Editing a nanobody against a DUF503 domain

A helix lying beside an exposed strand poses a mixed chemical problem. The strand offers backbone hydrogen bonds, while the surface around it places acidic, basic and hydrophobic side chains close together. The target here, a DUF503 domain-containing protein from a Marinimicrobia bacterium, has such a site, and the binder is a nanobody (VHH). Every structure and effect described comes from computational prediction, not measurement.

Target sequence: MAVGILHLELRLLSPRSLKEKRSILKPLKNYLQKTHGVSVAEVEHQDSWQLTGLEIALVSNDRSFLQTALSQLSRSLENKFPVMLSREQVELR

Starting nanobody: QVQLQESGGGLVQAGGSLRVSCAASGRTFSINVMAWFRQAPGKEREFLAAMRRSGRTYYGDSVRGRFTISRDYAKNSVDLQLDGLRPEDTAVYYCAAARWFYRDFAPENYDYWGQGTQVTVSS

In silico complex, binder last:
Amino acid sequence: MAVGILHLELRLLSPRSLKEKRSILKPLKNYLQKTHGVSVAEVEHQDSWQLTGLEIALVSNDRSFLQTALSQLSRSLENKFPVMLSREQVELR
Amino acid sequence: QVQLQESGGGLVQAGGSLRVSCAASGRTFSINVMAWFRQAPGKEREFLAAMRRSGRTYYGDSVRGRFTISRDYAKNSVDLQLDGLRPEDTAVYYCAAARWFYRDFAPENYDYWGQGTQVTVSS
């Protein structure tokens, strides 16, 4: 049994206000939850419209599955949303 | 811990090609990025290329279009193909790995380093 955690910092490319940031983050979080079955919360940069820090979690008995699934998420987000990866780490607990 | 071993360096004529490889061993599960740097005498380490675990690749401006980073799954290695080599490419080529990926590619972001492999390009 393992918990996979993706620590993810993204730069948001388009918003000029926190309201515009929310209009990007809400669909982004829904995409992660619905399409990839993960839990997600914004944990850093809540007061910035340029950055977001996300914590993403997934549980499985298969550690290789966790590493693969979580390692692909940032690329999927960059392809689908107007964001750019700033930094990331996948860890297993 | 993680150990990195470079191989494939050597002497090559200008215009030639060479392939350098980096094998990782130890606790590699925690590695999220592997990269290649080089250092010529009297110069700072220069970023060449990186690959995230996702397969996404990045290149330094000076080598874009000439160098190609790839994974060899059979050998569990990350390789750098060096094409169109010039005398100014002469350097020690270092493999590096990190638990965190940072987009700025600063050498300080890398936790593990190989001992380096010498590439010498003659005119």

Numbering is sequential along each chain and follows no antibody scheme. At the start, the nanobody's CDR3 lies along the target strand around M84 to V90, CDR2 faces the helix running through Q67 to E78, and CDR1 reaches both. Each trial is compared with the working design, the best so far.

Trial 1 is R53W in CDR2, where the arginine rests against Q67 and S71 of the target helix. Predicted affinity decreases sharply. The variant has no reliable placement on the target, perhaps because a rigid indole cannot fit where the flexible arginine lies. R53 stays.

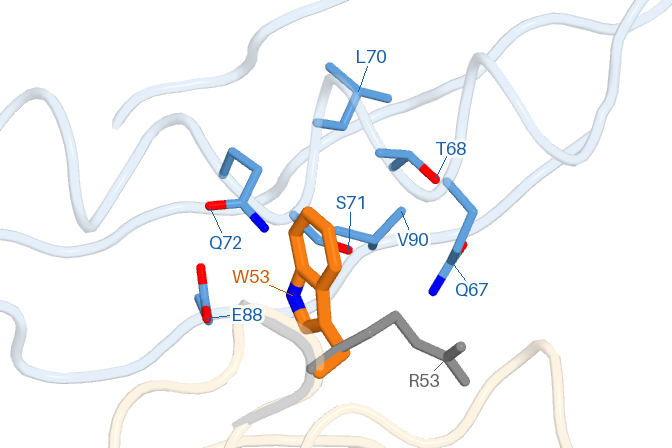
R53W laid onto the earlier design's pose near target Q67 and S71, with the old side chain gray, the new one orange and target residues blue. These views use one predicted model apiece and draw its polar contacts as dashes; some don't hold up in repeat predictions, and the text doesn't count them.

Trial 2 is R103M in CDR3. The arginine forms a salt bridge with target E78, leans on M84 and pairs its backbone with S86. The edit decreases predicted affinity and is dropped. The binding geometry becomes uncertain; methionine is long but uncharged, so the missing salt bridge is a likely cause.

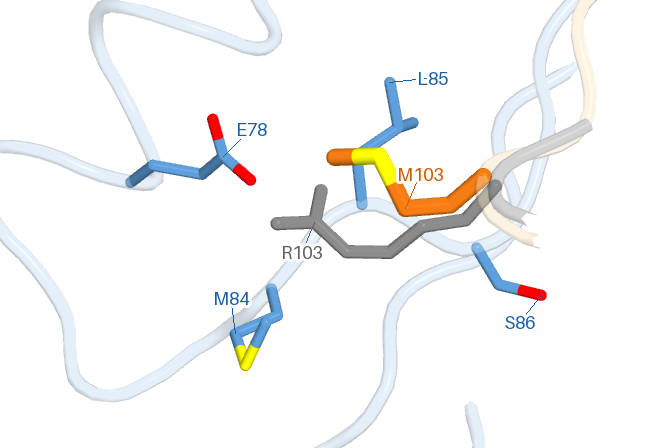
R103M with target E78, M84, L85 and S86.

In trial 3, R52W replaces a CDR2 arginine that hydrogen-bonds to target S74, forms salt bridges with E78 and E88, and touches L85. A large decrease in predicted affinity follows, and R52 stays. No dependable pose emerges. Tryptophan probably cannot stand in for a charge that links the acids of helix and strand.

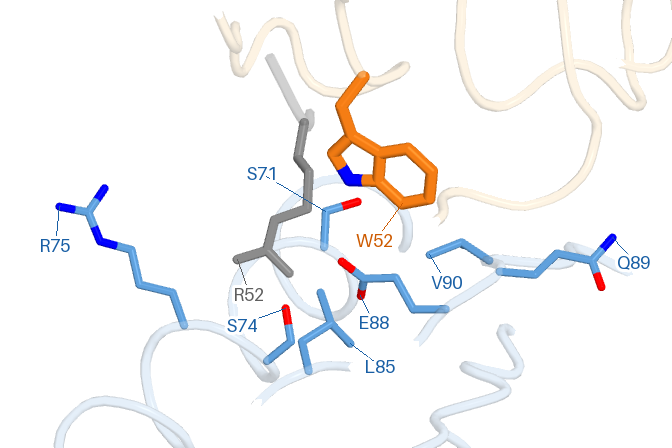
R52W with target S74, L85 and E88.

Trial 4 combines F101L and Y102F in CDR3. The phenylalanine sits against target L85 and shares a backbone hydrogen bond with E88, while the tyrosine lies on R87. Predicted affinity decreases steeply, so neither is kept. With no trustworthy pose and both residues changed, this trial alone cannot assign the loss.

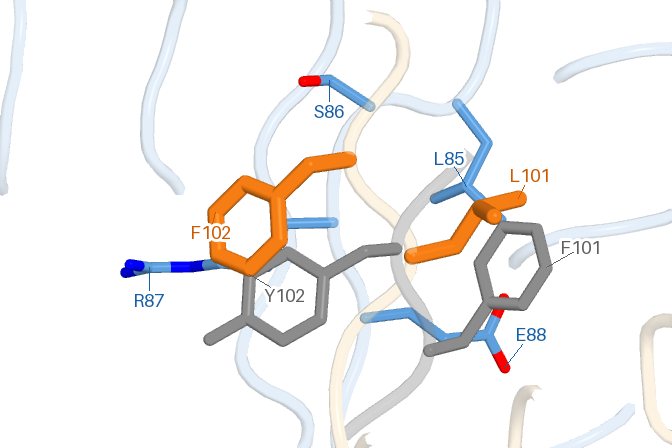
F101L and Y102F with target L85, S86, R87 and E88.

Trial 5, R99E, reverses the charge of a CDR3 residue that only grazes target E88 and Q89. Predicted affinity increases, and E99 enters the working design. The glutamate makes the same faint contact, which does not explain the gain. Less positive charge near target R87, or a better-arranged loop, might contribute.

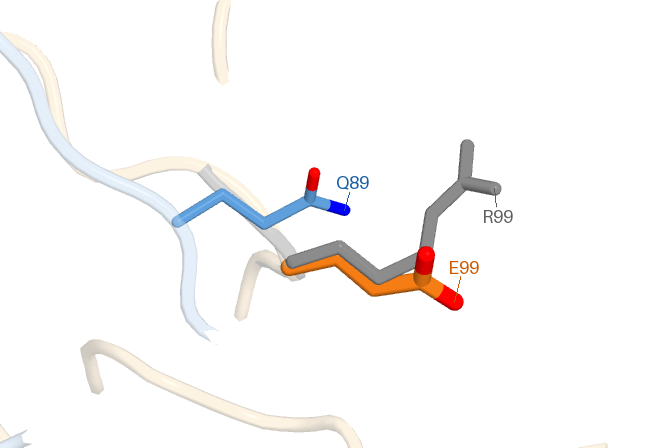
R99E with target Q89.

Trial 6 is F101W, enlarging the ring that meets target L85 beside the backbone bond to E88. Predicted affinity decreases, and F101 stays. Tryptophan keeps both interactions and also lies against R87 and E88, but nanobody R52 loses L85 and nanobody S54 loses Q72. The extra bulk seems to shift CDR2.

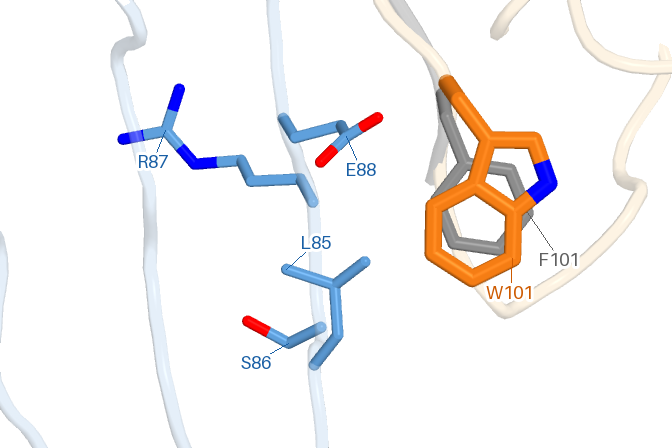
F101W with target L85, R87 and E88.

Trial 7 repeats R53W, now with E99 present and the arginine still against target Q67 and S71. Again the decrease in predicted affinity is large, and the edit is discarded. The pose is unresolved as before, suggesting a local misfit that E99 cannot offset.

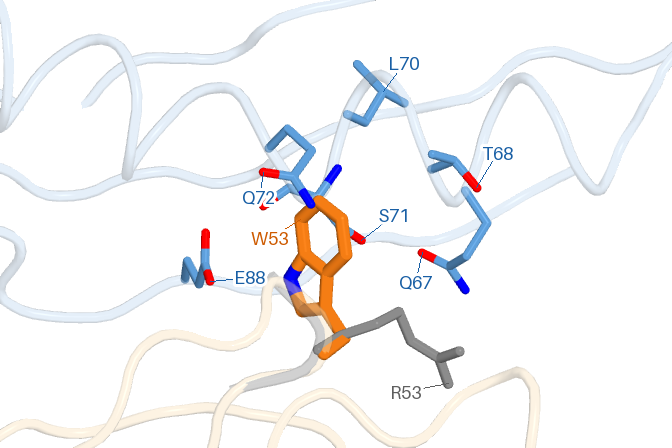
R53W laid onto the earlier design's pose, with target Q67, S71 and Q72.

Trial 8, R53Y, puts a smaller aromatic at the same contact with target Q67 and S71. It decreases predicted affinity and is not kept. Tyrosine touches only Q67. Nanobody F29 loses its backbone bond to Q67, and nanobody R52 loses E78 and L85, so a ring here appears to unsettle neighboring contacts.

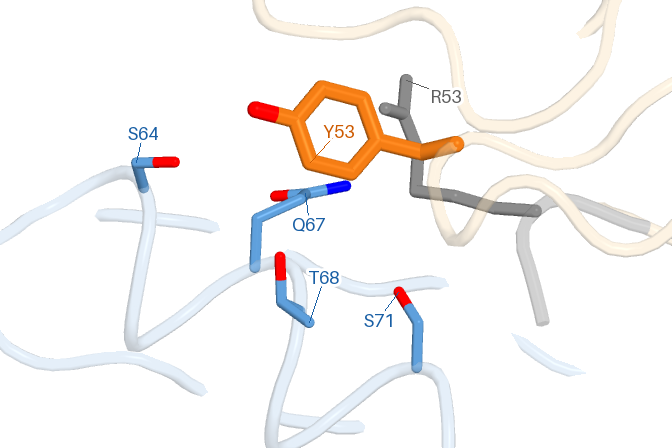
R53Y with target Q67 and S71.

Trial 9 is Y102T, at the CDR3 tyrosine lying on target R87. Predicted affinity is essentially unchanged, and Y102 remains. Threonine also reaches R87, which suggests that this contact needs no ring.

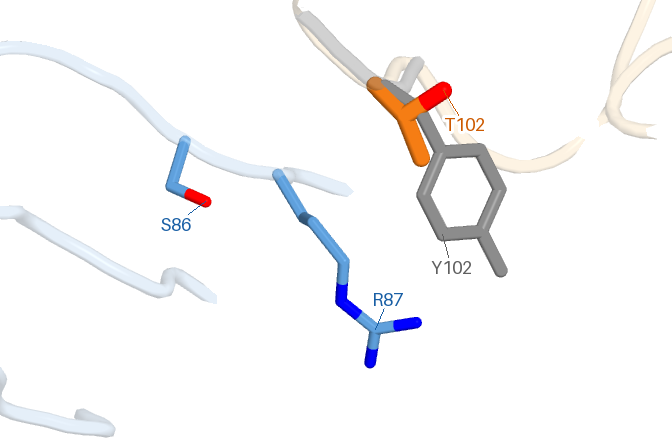
Y102T with target S86 and R87.

In trial 10, R56T replaces a CDR2 arginine that forms a salt bridge with target E78. The result is an increase in predicted affinity, and T56 is carried forward. Threonine just brushes target R75. Nanobody R52 and R103 already pair with E78, so another positive charge may add little while being repelled by R75.

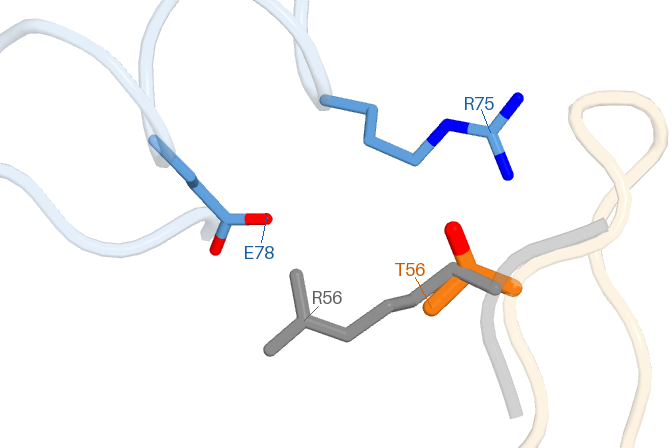
R56T with target R75 and E78.

Trial 11 makes F101L alone. The ring lies against target L85 and E88, with its backbone bonded to E88. Predicted affinity decreases sharply, and F101 stays. No reliable pose is found. This edit could by itself account for trial 4, probably because branched leucine cannot reproduce a flat packing surface.

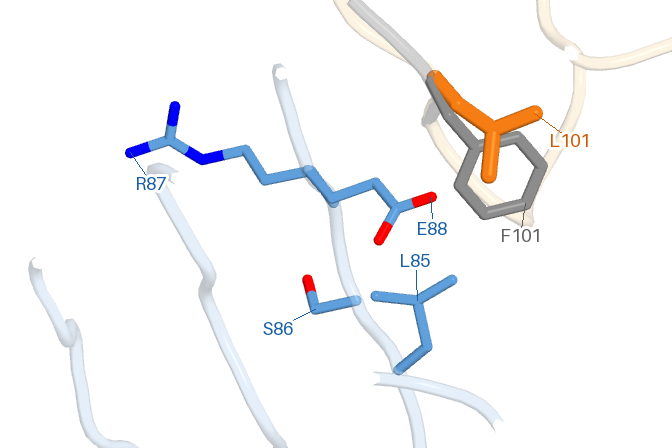
F101L with target L85, R87 and E88.

Trial 12 pairs V33A in CDR1 with R53N in CDR2. The valine has no persistent target contact, and the arginine rests on target Q67 and S71. Together they increase predicted affinity, and both join the working design. Alanine also makes no lasting contact, while asparagine skims Q67, S71 and Q72. Nanobody F29 loses its backbone bond to Q67, and nanobody S54 loses Q72. These contacts do not explain the gain, and neither edit can be credited separately.

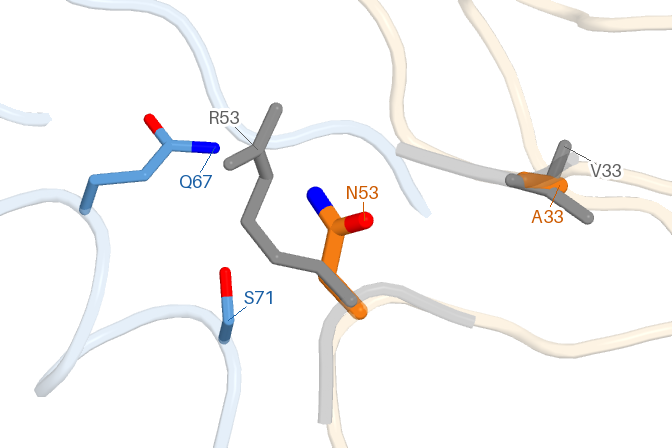
V33A and R53N with target Q67 and S71.

Trial 13 combines E99D and F101G. The glutamate grazes target E88 and Q89, while the phenylalanine packs against L85 and E88 and bonds to the E88 backbone. Predicted affinity decreases greatly, and both are dropped. The complex has no dependable pose. Losing the ring is the likelier cause, given trial 11, though E99D is not tested alone.

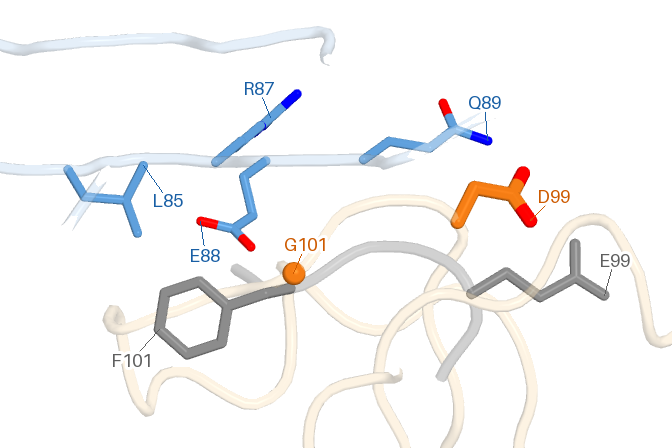
E99D and F101G with target L85, E88 and Q89.

Trial 14, F101M, places a flexible hydrophobic chain where the ring meets target L85 and E88. The decrease in predicted affinity is large, so F101 stays. Methionine keeps its packing and backbone bond with E88 but misses L85. Nanobody R52 loses its bonds to S74 and E88, and nanobody R103 gains packing on S86 but loses E78. The phenyl ring may help position both arginines.

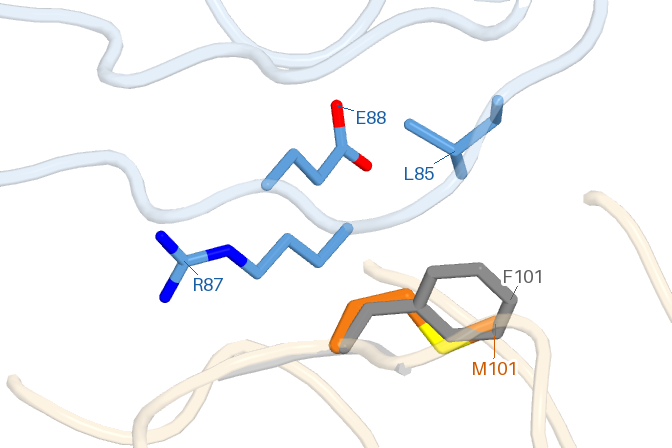
F101M with target L85, R87 and E88.

Trial 15 is R103K. The arginine pairs with target E78, touches M84, hydrogen-bonds to the L85 backbone and pairs its own backbone with S86. Predicted affinity decreases, and R103 is retained. Lysine preserves the E78 and S86 bonds, and nanobody S54 regains a backbone bond to Q72, but the M84 and L85 contacts vanish. Charge alone appears insufficient without the broad guanidinium group.

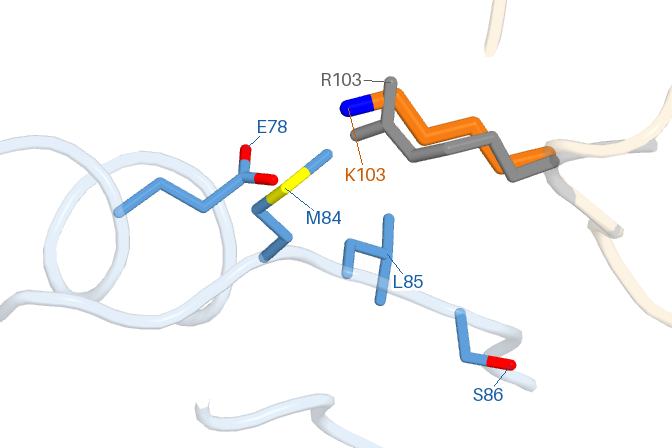
R103K with target E78, M84, L85 and S86.

Trial 16, S54T, adds a methyl group to the CDR2 serine that lies against target R75 and bonds to it through the backbone. Predicted affinity decreases steeply, and S54 stays. Threonine loses R75 and only skims S71, while nanobody R52 loses S74, E78 and L85. New hydrogen bonds from nanobody E99 to Q89 and Y102 to R87 do not compensate. The branch probably crowds the helix and displaces CDR2.

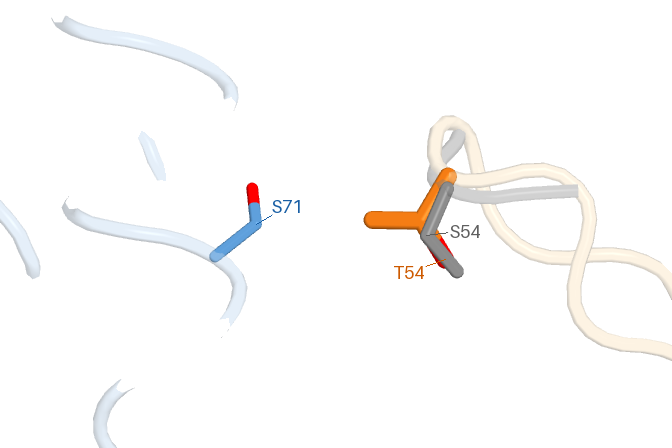
S54T with target S71, the old binder laid onto the new pose.

Trial 17 is N32L in CDR1, where asparagine touches target Q89 and V90 and hydrogen-bonds to the V90 backbone. A large decrease in predicted affinity results, and N32 stays. Leucine packs against E88, Q89 and V90, and nanobody F29 regains its backbone bond to Q67. However, leucine cannot hydrogen-bond through its side chain, which likely leaves the strand edge unsatisfied.

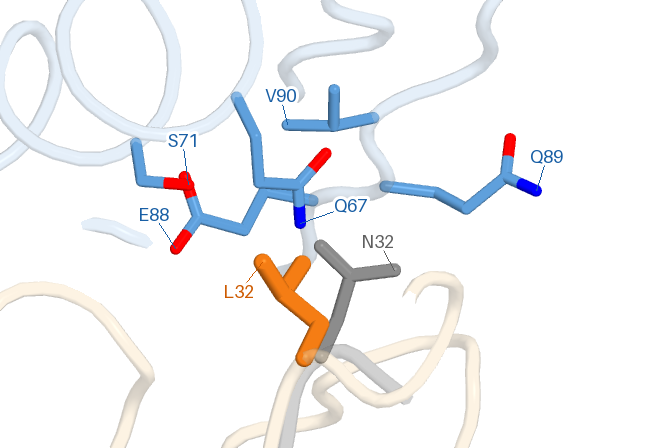
N32L with target E88, Q89 and V90.

Trial 18 returns to Y102T, with the tyrosine still on target R87. Predicted affinity holds about level, and Y102 remains. Threonine again keeps the contact, so this tolerance seems independent of the intervening edits.

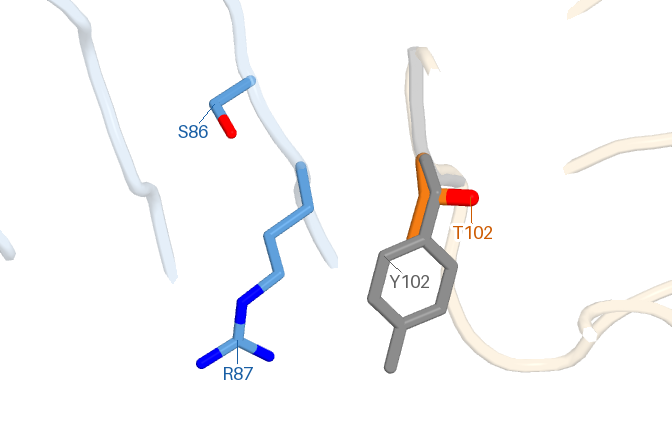
Y102T with target S86 and R87.

The best design overall comes from trial 12 and carries V33A, R53N, R56T and R99E. Its predicted affinity is far higher than the starting nanobody's, and its interface is modelled with confidence.

Final nanobody: QVQLQESGGGLVQAGGSLRVSCAASGRTFSINAMAWFRQAPGKEREFLAAMRNSGTTYYGDSVRGRFTISRDYAKNSVDLQLDGLRPEDTAVYYCAAAEWFYRDFAPENYDYWGQGTQVTVSS

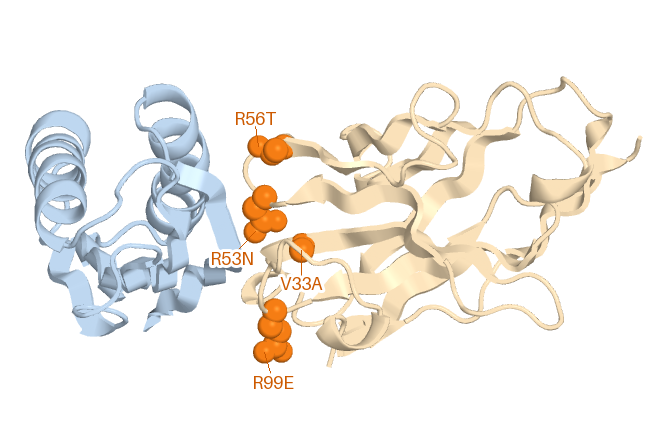
The whole final complex, with the target pale blue, the binder pale orange and side chains that differ from the start as orange spheres.

For this target, the predictions favor a binder that pairs its backbone with the exposed strand, through positions 101 and 103, and places arginines against the acids: R52 at target E78 and E88, and R103 at E78. They favor phenylalanine at 101 against target L85, a small unbranched serine at 54 against R75, and an asparagine at 32 that bonds to the V90 backbone. Nanobody W100 lies against target H7, R87, E88 and Q89, although no trial tests it. Position 102 accepts tyrosine or threonine.

Around this core, the predictions favor fewer arginines, with threonine at 56, glutamate at 99, and asparagine at 53 together with alanine at 33. They disfavor aromatic rings at 52 and 53, larger or aliphatic substitutes at 101, branching at 54, lysine or methionine at 103, and trading the hydrogen bond at 32 for hydrophobic contact.